The site on the acetolactate synthase small subunit offers a binder an awkward mix of chemistry. An exposed strand presents backbone groups that need hydrogen-bond partners, its side chains range from greasy to positively charged, and the helix beside it carries small serines and a cysteine. The binder is a 64-residue minibinder. Every structure here is computed, and each effect on binding is a judgment drawn from a predicted interface, not a measurement.

Target sequence: MKKYIISILVQNNFGVLARVSNLFARRCYNIHSLTVSPTNDPTVSKITVVVMGDDQIAERVLKQVSKLEETIEVMQMEEDEALCKELVLVKILTPSSETCSQVSKIVEDFHAKMLRVATDYMTVELTDVPSKVESFVEELNQFQIKDMCCTGVTALESK

Starting binder: GLEFDVEADYIKLLSVTDDEMTLAAFSRDENGNLRIVIYYARRNADGEWDVYKREEEIIPVVNQ

This is the structural model for those sequences.
């Protein structure tokens, strides 16, 4: 089972995101992440979908998405042909000095950022490739995570 | 009192023990200069951090 990165350029019409989401839900695709944002043209949005599957599933996703009225362009990117990033923010309870030291070390080891230090919690951020973000969260799971928010994968064809 | 709560563009925890904490907070001021604040905190009787010393330095950017 492989990750497939699918970039979808859509007209930013009312209800378009709901139609795209419904398409994926009805066909039971295994979606790892879905992100959406406007381009530099506010009438056009880009949706980045990471789907788990095989070549047949990826081909089917491309075909199904291109049938949507709002679709301007759809393309598949290989992970080694794309610049991929995710951003994660994590709020971690730090009830002891030992926890503070351990969190600080993980932040340094991952080249992450510590953004807030309060009496009993810290807020940290990592922006990196998806595999590094996943490892970072795995390391932080040894602590009590109060809250976490991840953007999902955004990707741009590197070549 | 006021809760200990330091927020910045990024923070380096310089040292921490059960009784004391020192951290460096890095930010930009309104002119784009690098602002570095070192916070020195100790535990009070209620178990909260009290800042007892701050050191601030502004490092000008080139052509600022």
């Amino acid at each position: 089972m492989k990750k497939y990165i699918i970039s979808i350029l859509v007209q930013n019409n009312f209800g378009v995101l709901a139609r795209v989401s419904n398409l994926f839900a009805r066909r039971c695709y295994n979606i790892h992440s879905l992100t959406v944002s406007p381009t530099n043209d506010p009438t056009v949005s880009k949706i980045t979908v990471v789907v788990m599957g095989d070549d047949q599933i990826a081909e089917r996703v491309l075909k199904q998405v291109s049938k949507l009225e709002e679709t301007i362009e759809v393309m598949q990117m290989e992970e080694d042909e794309a610049l991929c990033k995710e951003l994660v923010l994590v709020k971690i309870l730090t009830p002891s000095s030992e926890t503070c030291s351990q969190v600080s070390k993980i932040v340094e080891d991952f080249h992450a950022k510590m953004l807030r230090v309060a009496t009993d919690y810290m807020t940290v951020e990592l922006t990196d490739v998806p595999s590094k973000v996943e490892s970072f969260v795995e390391e932080l799971n040894q602590f009590q995570i109060k809250d976490m928010c991840c953007t999902g994968v955004t990707a741009l064809e590197s070549k | 009192g006021l809760e200990f709560d330091v927020e910045a563009d990024y923070i380096k925890l310089l040292s921490v023990t059960d009784d004391e904490m020192t951290l460096a907070a890095f930010s930009r001021d309104e002119n784009g200069n690098l602002r570095i604040v070192i916070y020195y905190a100790r535990r009070n009787a209620d178990g909260e951090w009290d800042v007892y010393k701050r050191e601030e330095e502004i490092i000008p950017v080139v052509n600022q």

Each mutant is built on the baseline, the best design up to that point, and compared with it. Substitutions are always in the binder, and contact partners are always in the target.

The first mutant combines Phe4Gly and Ile11Ala. Phe4, in the N-terminal loop, rests on Val117 and Ala118, while Ile11, in the first strand, pairs its backbone with Met114 and covers Met114 through Val117. The pair seems very unfavorable to predicted binding. The binder can no longer be placed reliably, probably because so much nonpolar surface is gone.

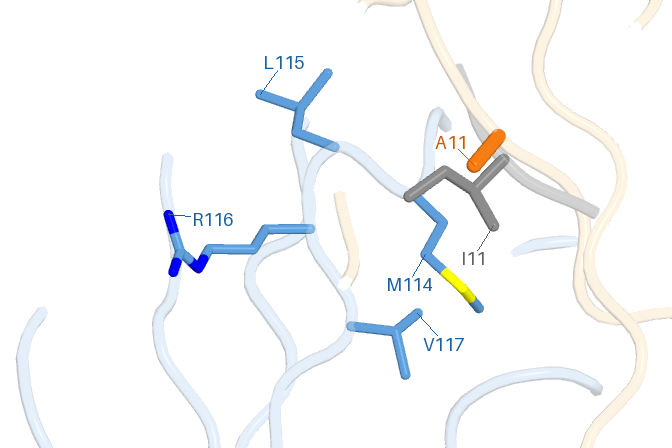
Ile11Ala beside target Met114 through Val117, with the old side chain gray, the new one orange and target residues blue, as in all close-ups. In every panel, a dashed line is a polar contact in that particular model; only those that persist from model to model count as bonds in the text.

Val16Ser and Trp49Phe alter a first-strand residue lying against Ser97 and Cys100 and a fourth-strand residue lying against Thr119. The binder's modelled grip loosens sharply, and its position becomes uncertain. Serine may be too small and polar to replace valine against the helix, though either substitution could be responsible.

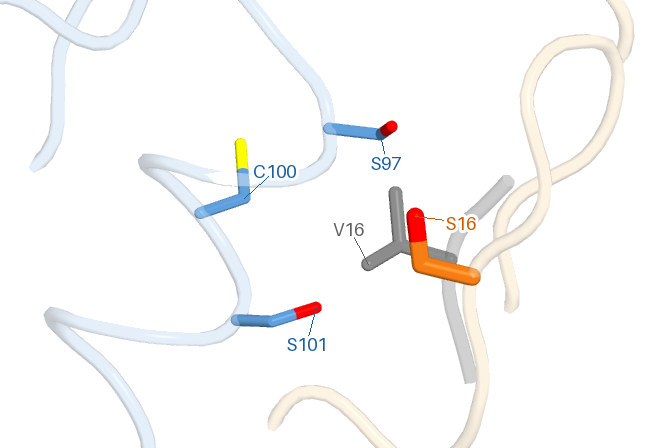
Val16Ser, overlaid on the baseline pose, with target Ser97, Cys100 and Ser101.

Leu13Phe changes a first-strand side chain that sits against Cys100 and Ser104, and Asp18Thr changes a loop residue hydrogen-bonded to Ser97. Affinity is estimated to be far below the baseline's. No dependable complex emerges. The ring may crowd the helix, and threonine may not reproduce the aspartate's bond.

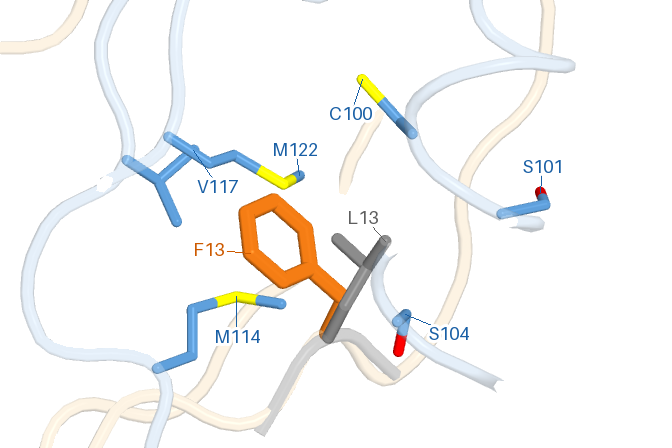
Leu13Phe, overlaid on the baseline pose, with target Cys100, Ser104 and Met114.

Ala8Lys, at a loop residue whose backbone bonds to Leu115, comes with Leu13Ile at the helix contact. Together they appear strongly detrimental to computed binding, leaving the docking unresolved. Isoleucine matches leucine in size but branches nearer the backbone, so shape may matter, as may the added positive charge.

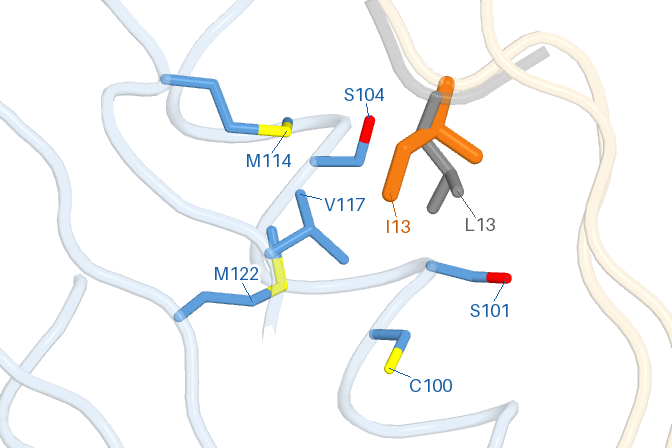
Leu13Ile with target Cys100, Ser104 and Met114.

The binder is next altered by Val6Gln, where the loop backbone pairs with Val117, and Asp18Ile, at the Ser97 bond. Its predicted hold is greatly weakened, and no trustworthy arrangement is found. Isoleucine's side chain cannot hydrogen-bond, and glutamine may favor the loop's extended shape less than valine does.

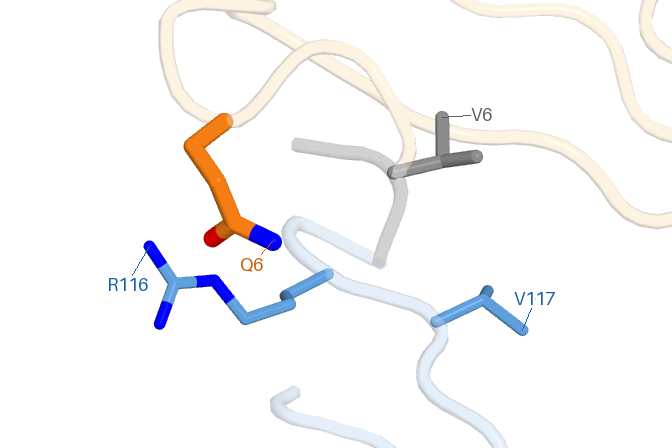
Val6Gln, overlaid on the baseline pose, with target Arg116 and Val117.

Asp5Ala and Val6Met replace loop neighbors that make a salt bridge to Arg116 and the backbone bond to Val117. This mutant's estimated affinity is lower than the baseline's. Ala5 only grazes Leu115 and Arg116, and Met6 only Arg116. Phe4 also loses its packing and Glu7 its own salt bridge to Arg116, suggesting that the loop shifts as a unit.

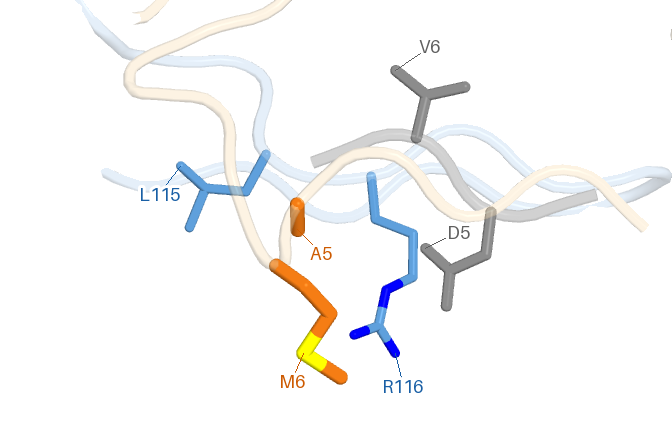
Asp5Ala and Val6Met with target Leu115 and Arg116, the old binder overlaid on the new pose.

Phe4Tyr adds a hydroxyl to the ring on Val117 and Ala118, and Asp5Glu lengthens the acid paired with Arg116. The combination seems inconsequential for predicted binding. Yet neither new residue keeps a stable contact, and the Glu7 salt bridge and the backbone bonds of Val6 and Ala8 disappear. Leu2 settles on Val117 and Glu3 on Ala118, which may compensate. The baseline is retained.

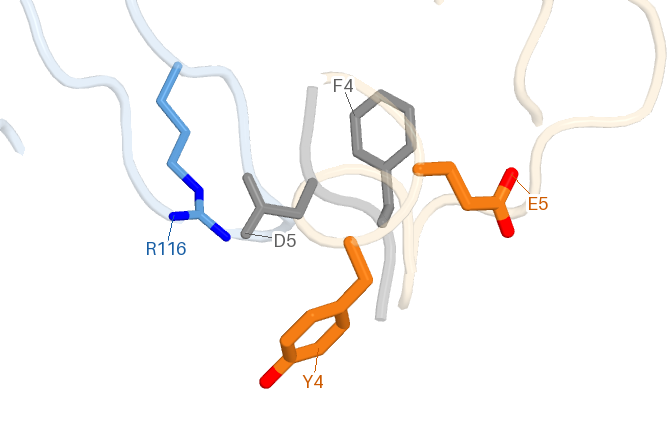
Phe4Tyr and Asp5Glu with target Arg116, the old binder overlaid on the new pose.

Glu7Met replaces a loop residue that both leans on Arg116 and forms a salt bridge with it, while Glu48Ile replaces a fourth-strand residue that just brushes Thr119. The modelled grip tightens, and this mutant becomes the baseline. Met7 still lies along Arg116, and Ile48 remains marginal. With Asp5 already pairing with the arginine, a nonpolar chain may serve as well as a second acid, but the contacts do not show which substitution helps.

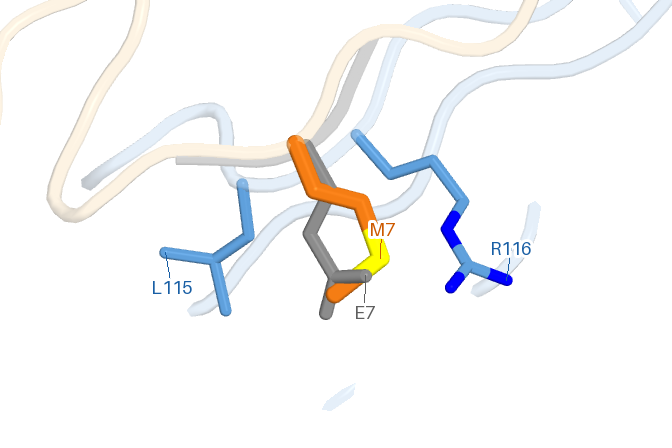
Glu7Met with target Leu115 and Arg116.

Asp18Ser shortens the Ser97 partner, and Leu23Pro replaces a second-strand residue resting on Val117. Estimated affinity falls far below the baseline's. Pro23 leaves the target, and Leu13 and Val16 lose Cys100. New bonds through backbone groups (Ser18 and Thr17 to Ser97, Phe4 to Thr119) and a Leu13 contact with Met114 do not make up for it. Proline, which lacks an amide hydrogen, likely distorts the sheet.

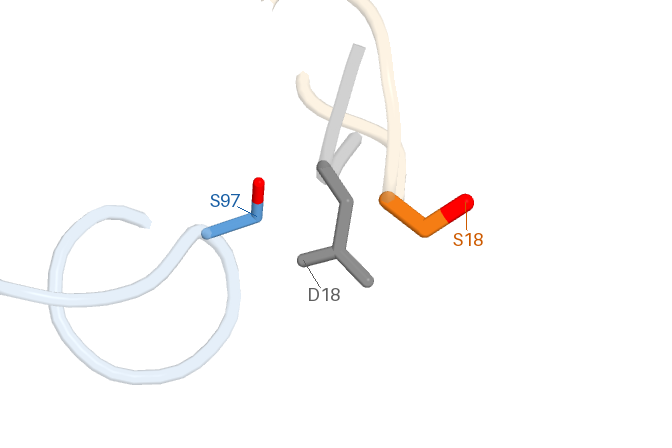
Asp18Ser with target Ser97.

Val6Ala trims the residue backbone-paired with Val117, and Asp18Glu extends the one bonded to Ser97. These appear highly unfavorable to predicted binding. Ala6 keeps its backbone bond and Ile48 gains packing against Thr119, but Glu18 only skims Ser97. The longer acid may be poorly placed to bond, though the smaller residue at position 6 could also contribute.

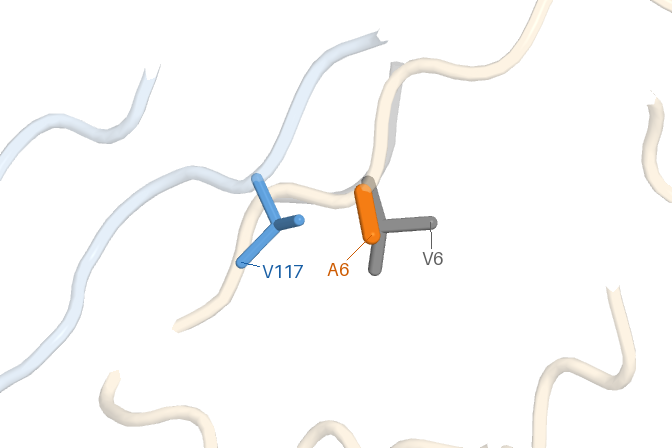
Val6Ala with target Val117.

Two first-strand substitutions follow: Asp9Ser, at the fringe of Lys113 and Leu115, and Ile11Val, over Met114 through Val117. The computed hold is much weaker. Ser9 stays peripheral. Val11 keeps its backbone bond and packing with Met114 but no longer reaches Leu115, Arg116 or Val117, so the one missing carbon is the likelier cause.

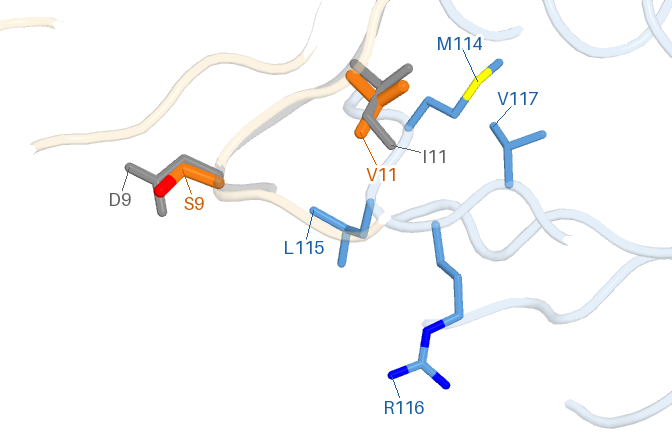
Ile11Val and Asp9Ser with target Met114 through Val117.

Ile48Ala and Trp49Phe shrink two fourth-strand residues, the first at the edge of Thr119 and the second against it. Affinity is estimated to exceed the baseline's, and both are carried forward. Ala48 still makes little contact, while Phe49 keeps the packing and adds a backbone hydrogen bond to Thr119, perhaps because smaller side chains allow a closer approach. This points to Val16Ser as the liability in the earlier mutant containing Phe49.

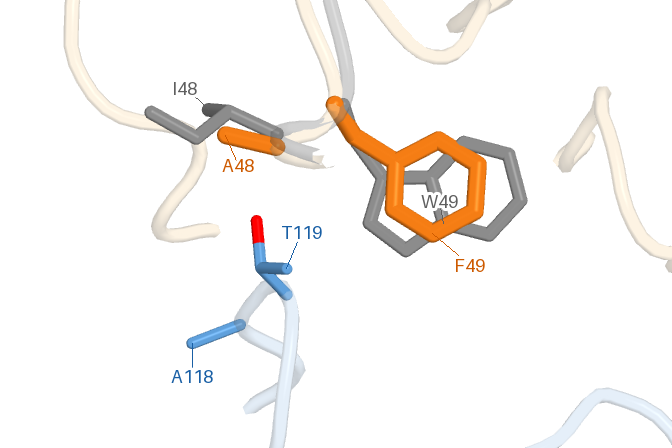
Trp49Phe and Ile48Ala with target Ala118 and Thr119.

Ala8Arg, at the backbone bond to Leu115, is paired with Leu13Val, against Cys100 and Ser104. They seem severely unfavorable to modelled binding, and the complex is no longer well defined. Valine may fall short of the helix, although, as with Leu13Ile, a basic residue arrives at position 8 at the same time.

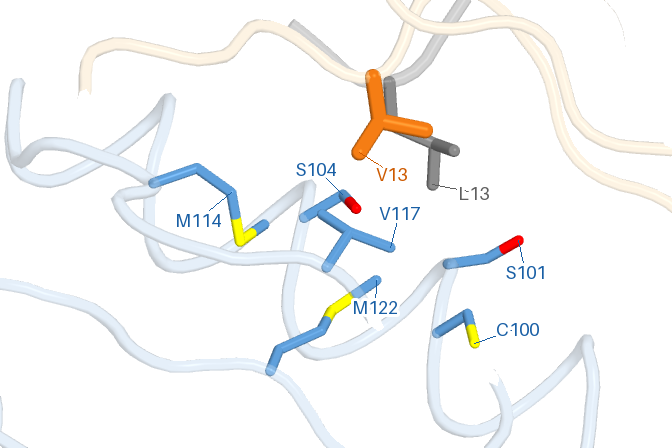
Leu13Val with target Cys100, Ser104 and Met114.

Phe4Trp enlarges the ring on Val117 and Ala118, and Asp9Tyr adds a ring where aspartate scarcely meets Lys113 and Leu115. The predicted grip slackens drastically, with no reliable placement to inspect. Excess bulk is one possible cause, and the loss of an acid near Lys113 is another.

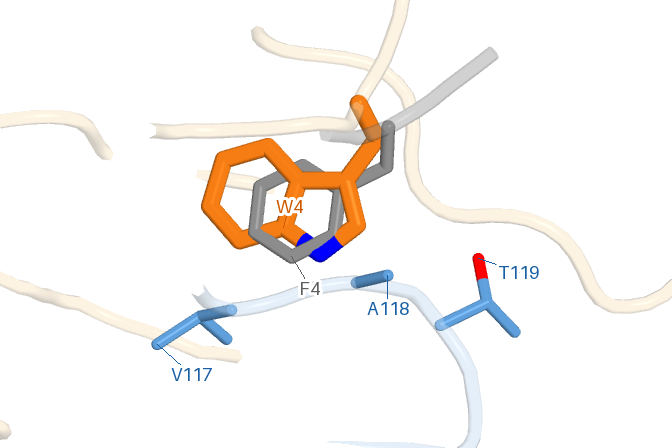
Phe4Trp with target Val117, Ala118 and Thr119.

Thr17Ile changes a loop residue in light contact with Ser97, and Phe49Trp restores the larger ring at Thr119. Estimated affinity is lower than the baseline's. Trp49 packs but loses the backbone bond, consistent with phenylalanine fitting better. Ile17 makes no lasting contact, Asp18 switches to a backbone-mediated bond with Ser97, and Val16 gains Ser101.

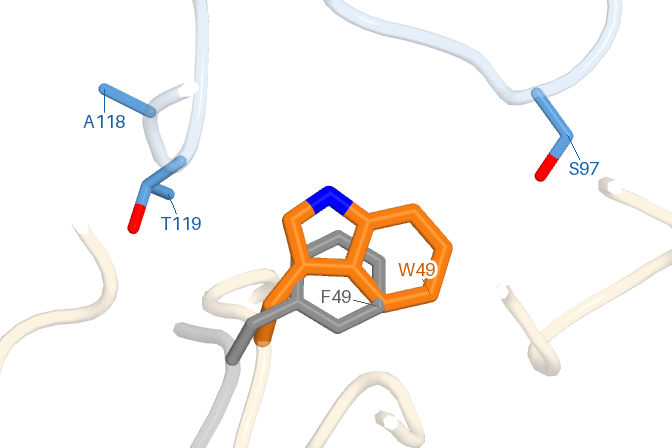
Phe49Trp with target Ser97, Ala118 and Thr119.

Asp5Glu, at the Arg116 salt bridge, returns with Lys12Gln, at a first-strand residue that just reaches Glu108. The pair appears unfavorable to predicted binding. Glu5 keeps the bridge and adds a hydrogen bond to Tyr121, while Gln12 has no consistent partner. The contacts hardly explain the drop, though a weak attraction between lysine and Glu108 may be missed.

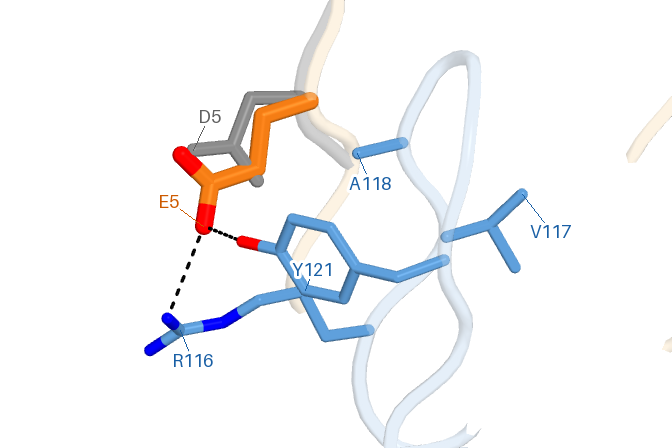
Asp5Glu with target Arg116 and Tyr121.

Ala8Arg, at the Leu115 backbone bond, is now joined by Arg43Gly, at a third-strand residue on the margin of Thr119. The modelled hold weakens greatly, and the binder's position is again uncertain. Glycine may destabilize the strand, but every mutant with a long basic residue at position 8 fares this way, hinting at crowding or repulsion near target Lys113.

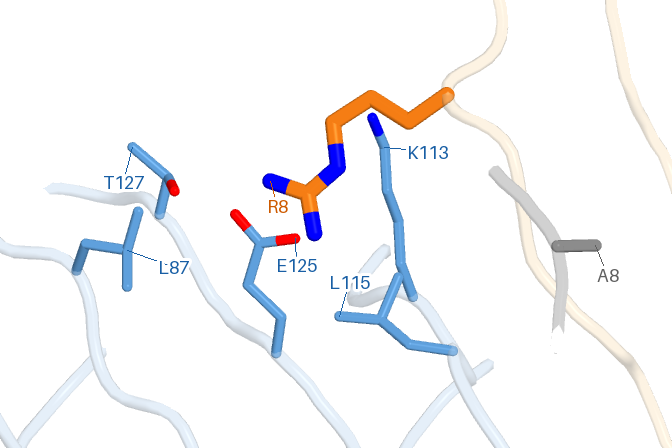
Ala8Arg, overlaid on the baseline pose, with target Lys113, Leu115 and Glu125.

Asp18Asn neutralizes the Ser97 partner, and Phe49Ala removes the ring at Thr119. Affinity is estimated to be far lower than the baseline's. Asn18 keeps its hydrogen bond, whereas Ala49 loses both its packing and its backbone bond. Phe4 gains a backbone bond to Thr119 and Met21 gains contact with Cys100, to no avail. The missing ring is the likelier cause, though the lost charge may count too.

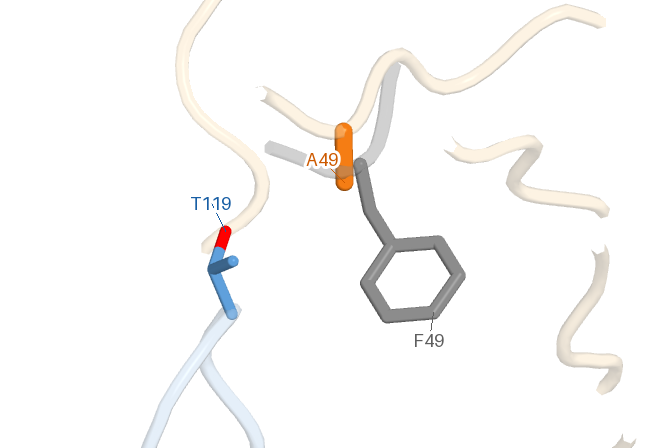
Phe49Ala with target Thr119.

Phe4Met and Tyr10Arg replace the loop ring on Val117 and Ala118 and a first-strand ring lying against Lys113. They seem favorable to predicted binding, and both are kept. Met4 preserves the packing, Arg10 merely brushes Met114, and Met21 loses its contact with Val117. Flexible methionine may fit this patch more easily, but the contacts give no clear reason for the gain.

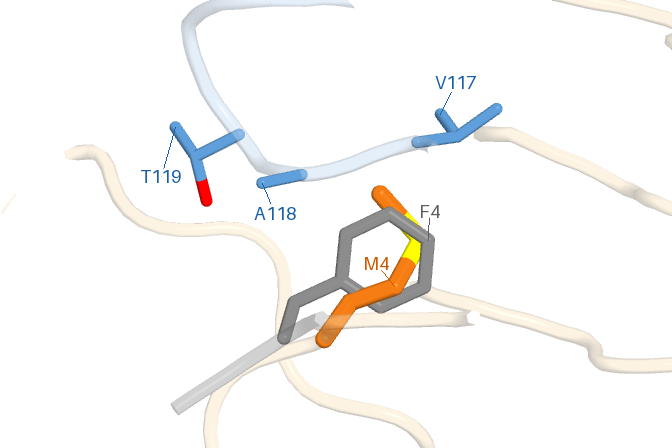
Phe4Met with target Val117, Ala118 and Thr119.

This mutant is the best overall. It carries Phe4Met, Glu7Met, Tyr10Arg, Glu48Ala and Trp49Phe, and is predicted to bind far better than the starting binder, through a confidently modelled interface.

Final binder: GLEMDVMADRIKLLSVTDDEMTLAAFSRDENGNLRIVIYYARRNADGAFDVYKREEEIIPVVNQ

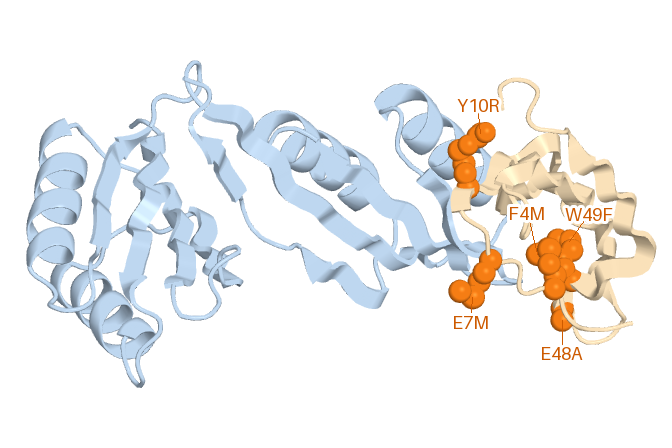
The final complex, with the target pale blue, the binder pale orange and side chains that differ from the start as orange spheres.

Because all substitutions come in pairs, preferences at single positions remain inferences. The predictions favor a binder that follows the target's exposed strand, with backbone bonds from Val6 to Val117, Ala8 to Leu115 and Ile11 to Met114. Nonpolar side chains cover that strand: a full-length isoleucine at 11, methionine at 4 and leucine at 23. Target Arg116 is met by aspartate at 5 and methionine at 7, with no apparent need for a second salt bridge. The helix suits leucine at 13, valine at 16 and aspartate at 18, the last bonded to Ser97. Target Thr119 suits phenylalanine at 49 beside a small residue at 48, and also takes a hydrogen bond from binder Glu3.

The predictions argue against shrinking positions 11, 16 or 49 to the point of losing their packing, reshaping Leu13, or replacing Val6 or Asp18. They also disfavor long basic residues at 8, proline in the second strand, and added aromatic bulk at 4 and 9.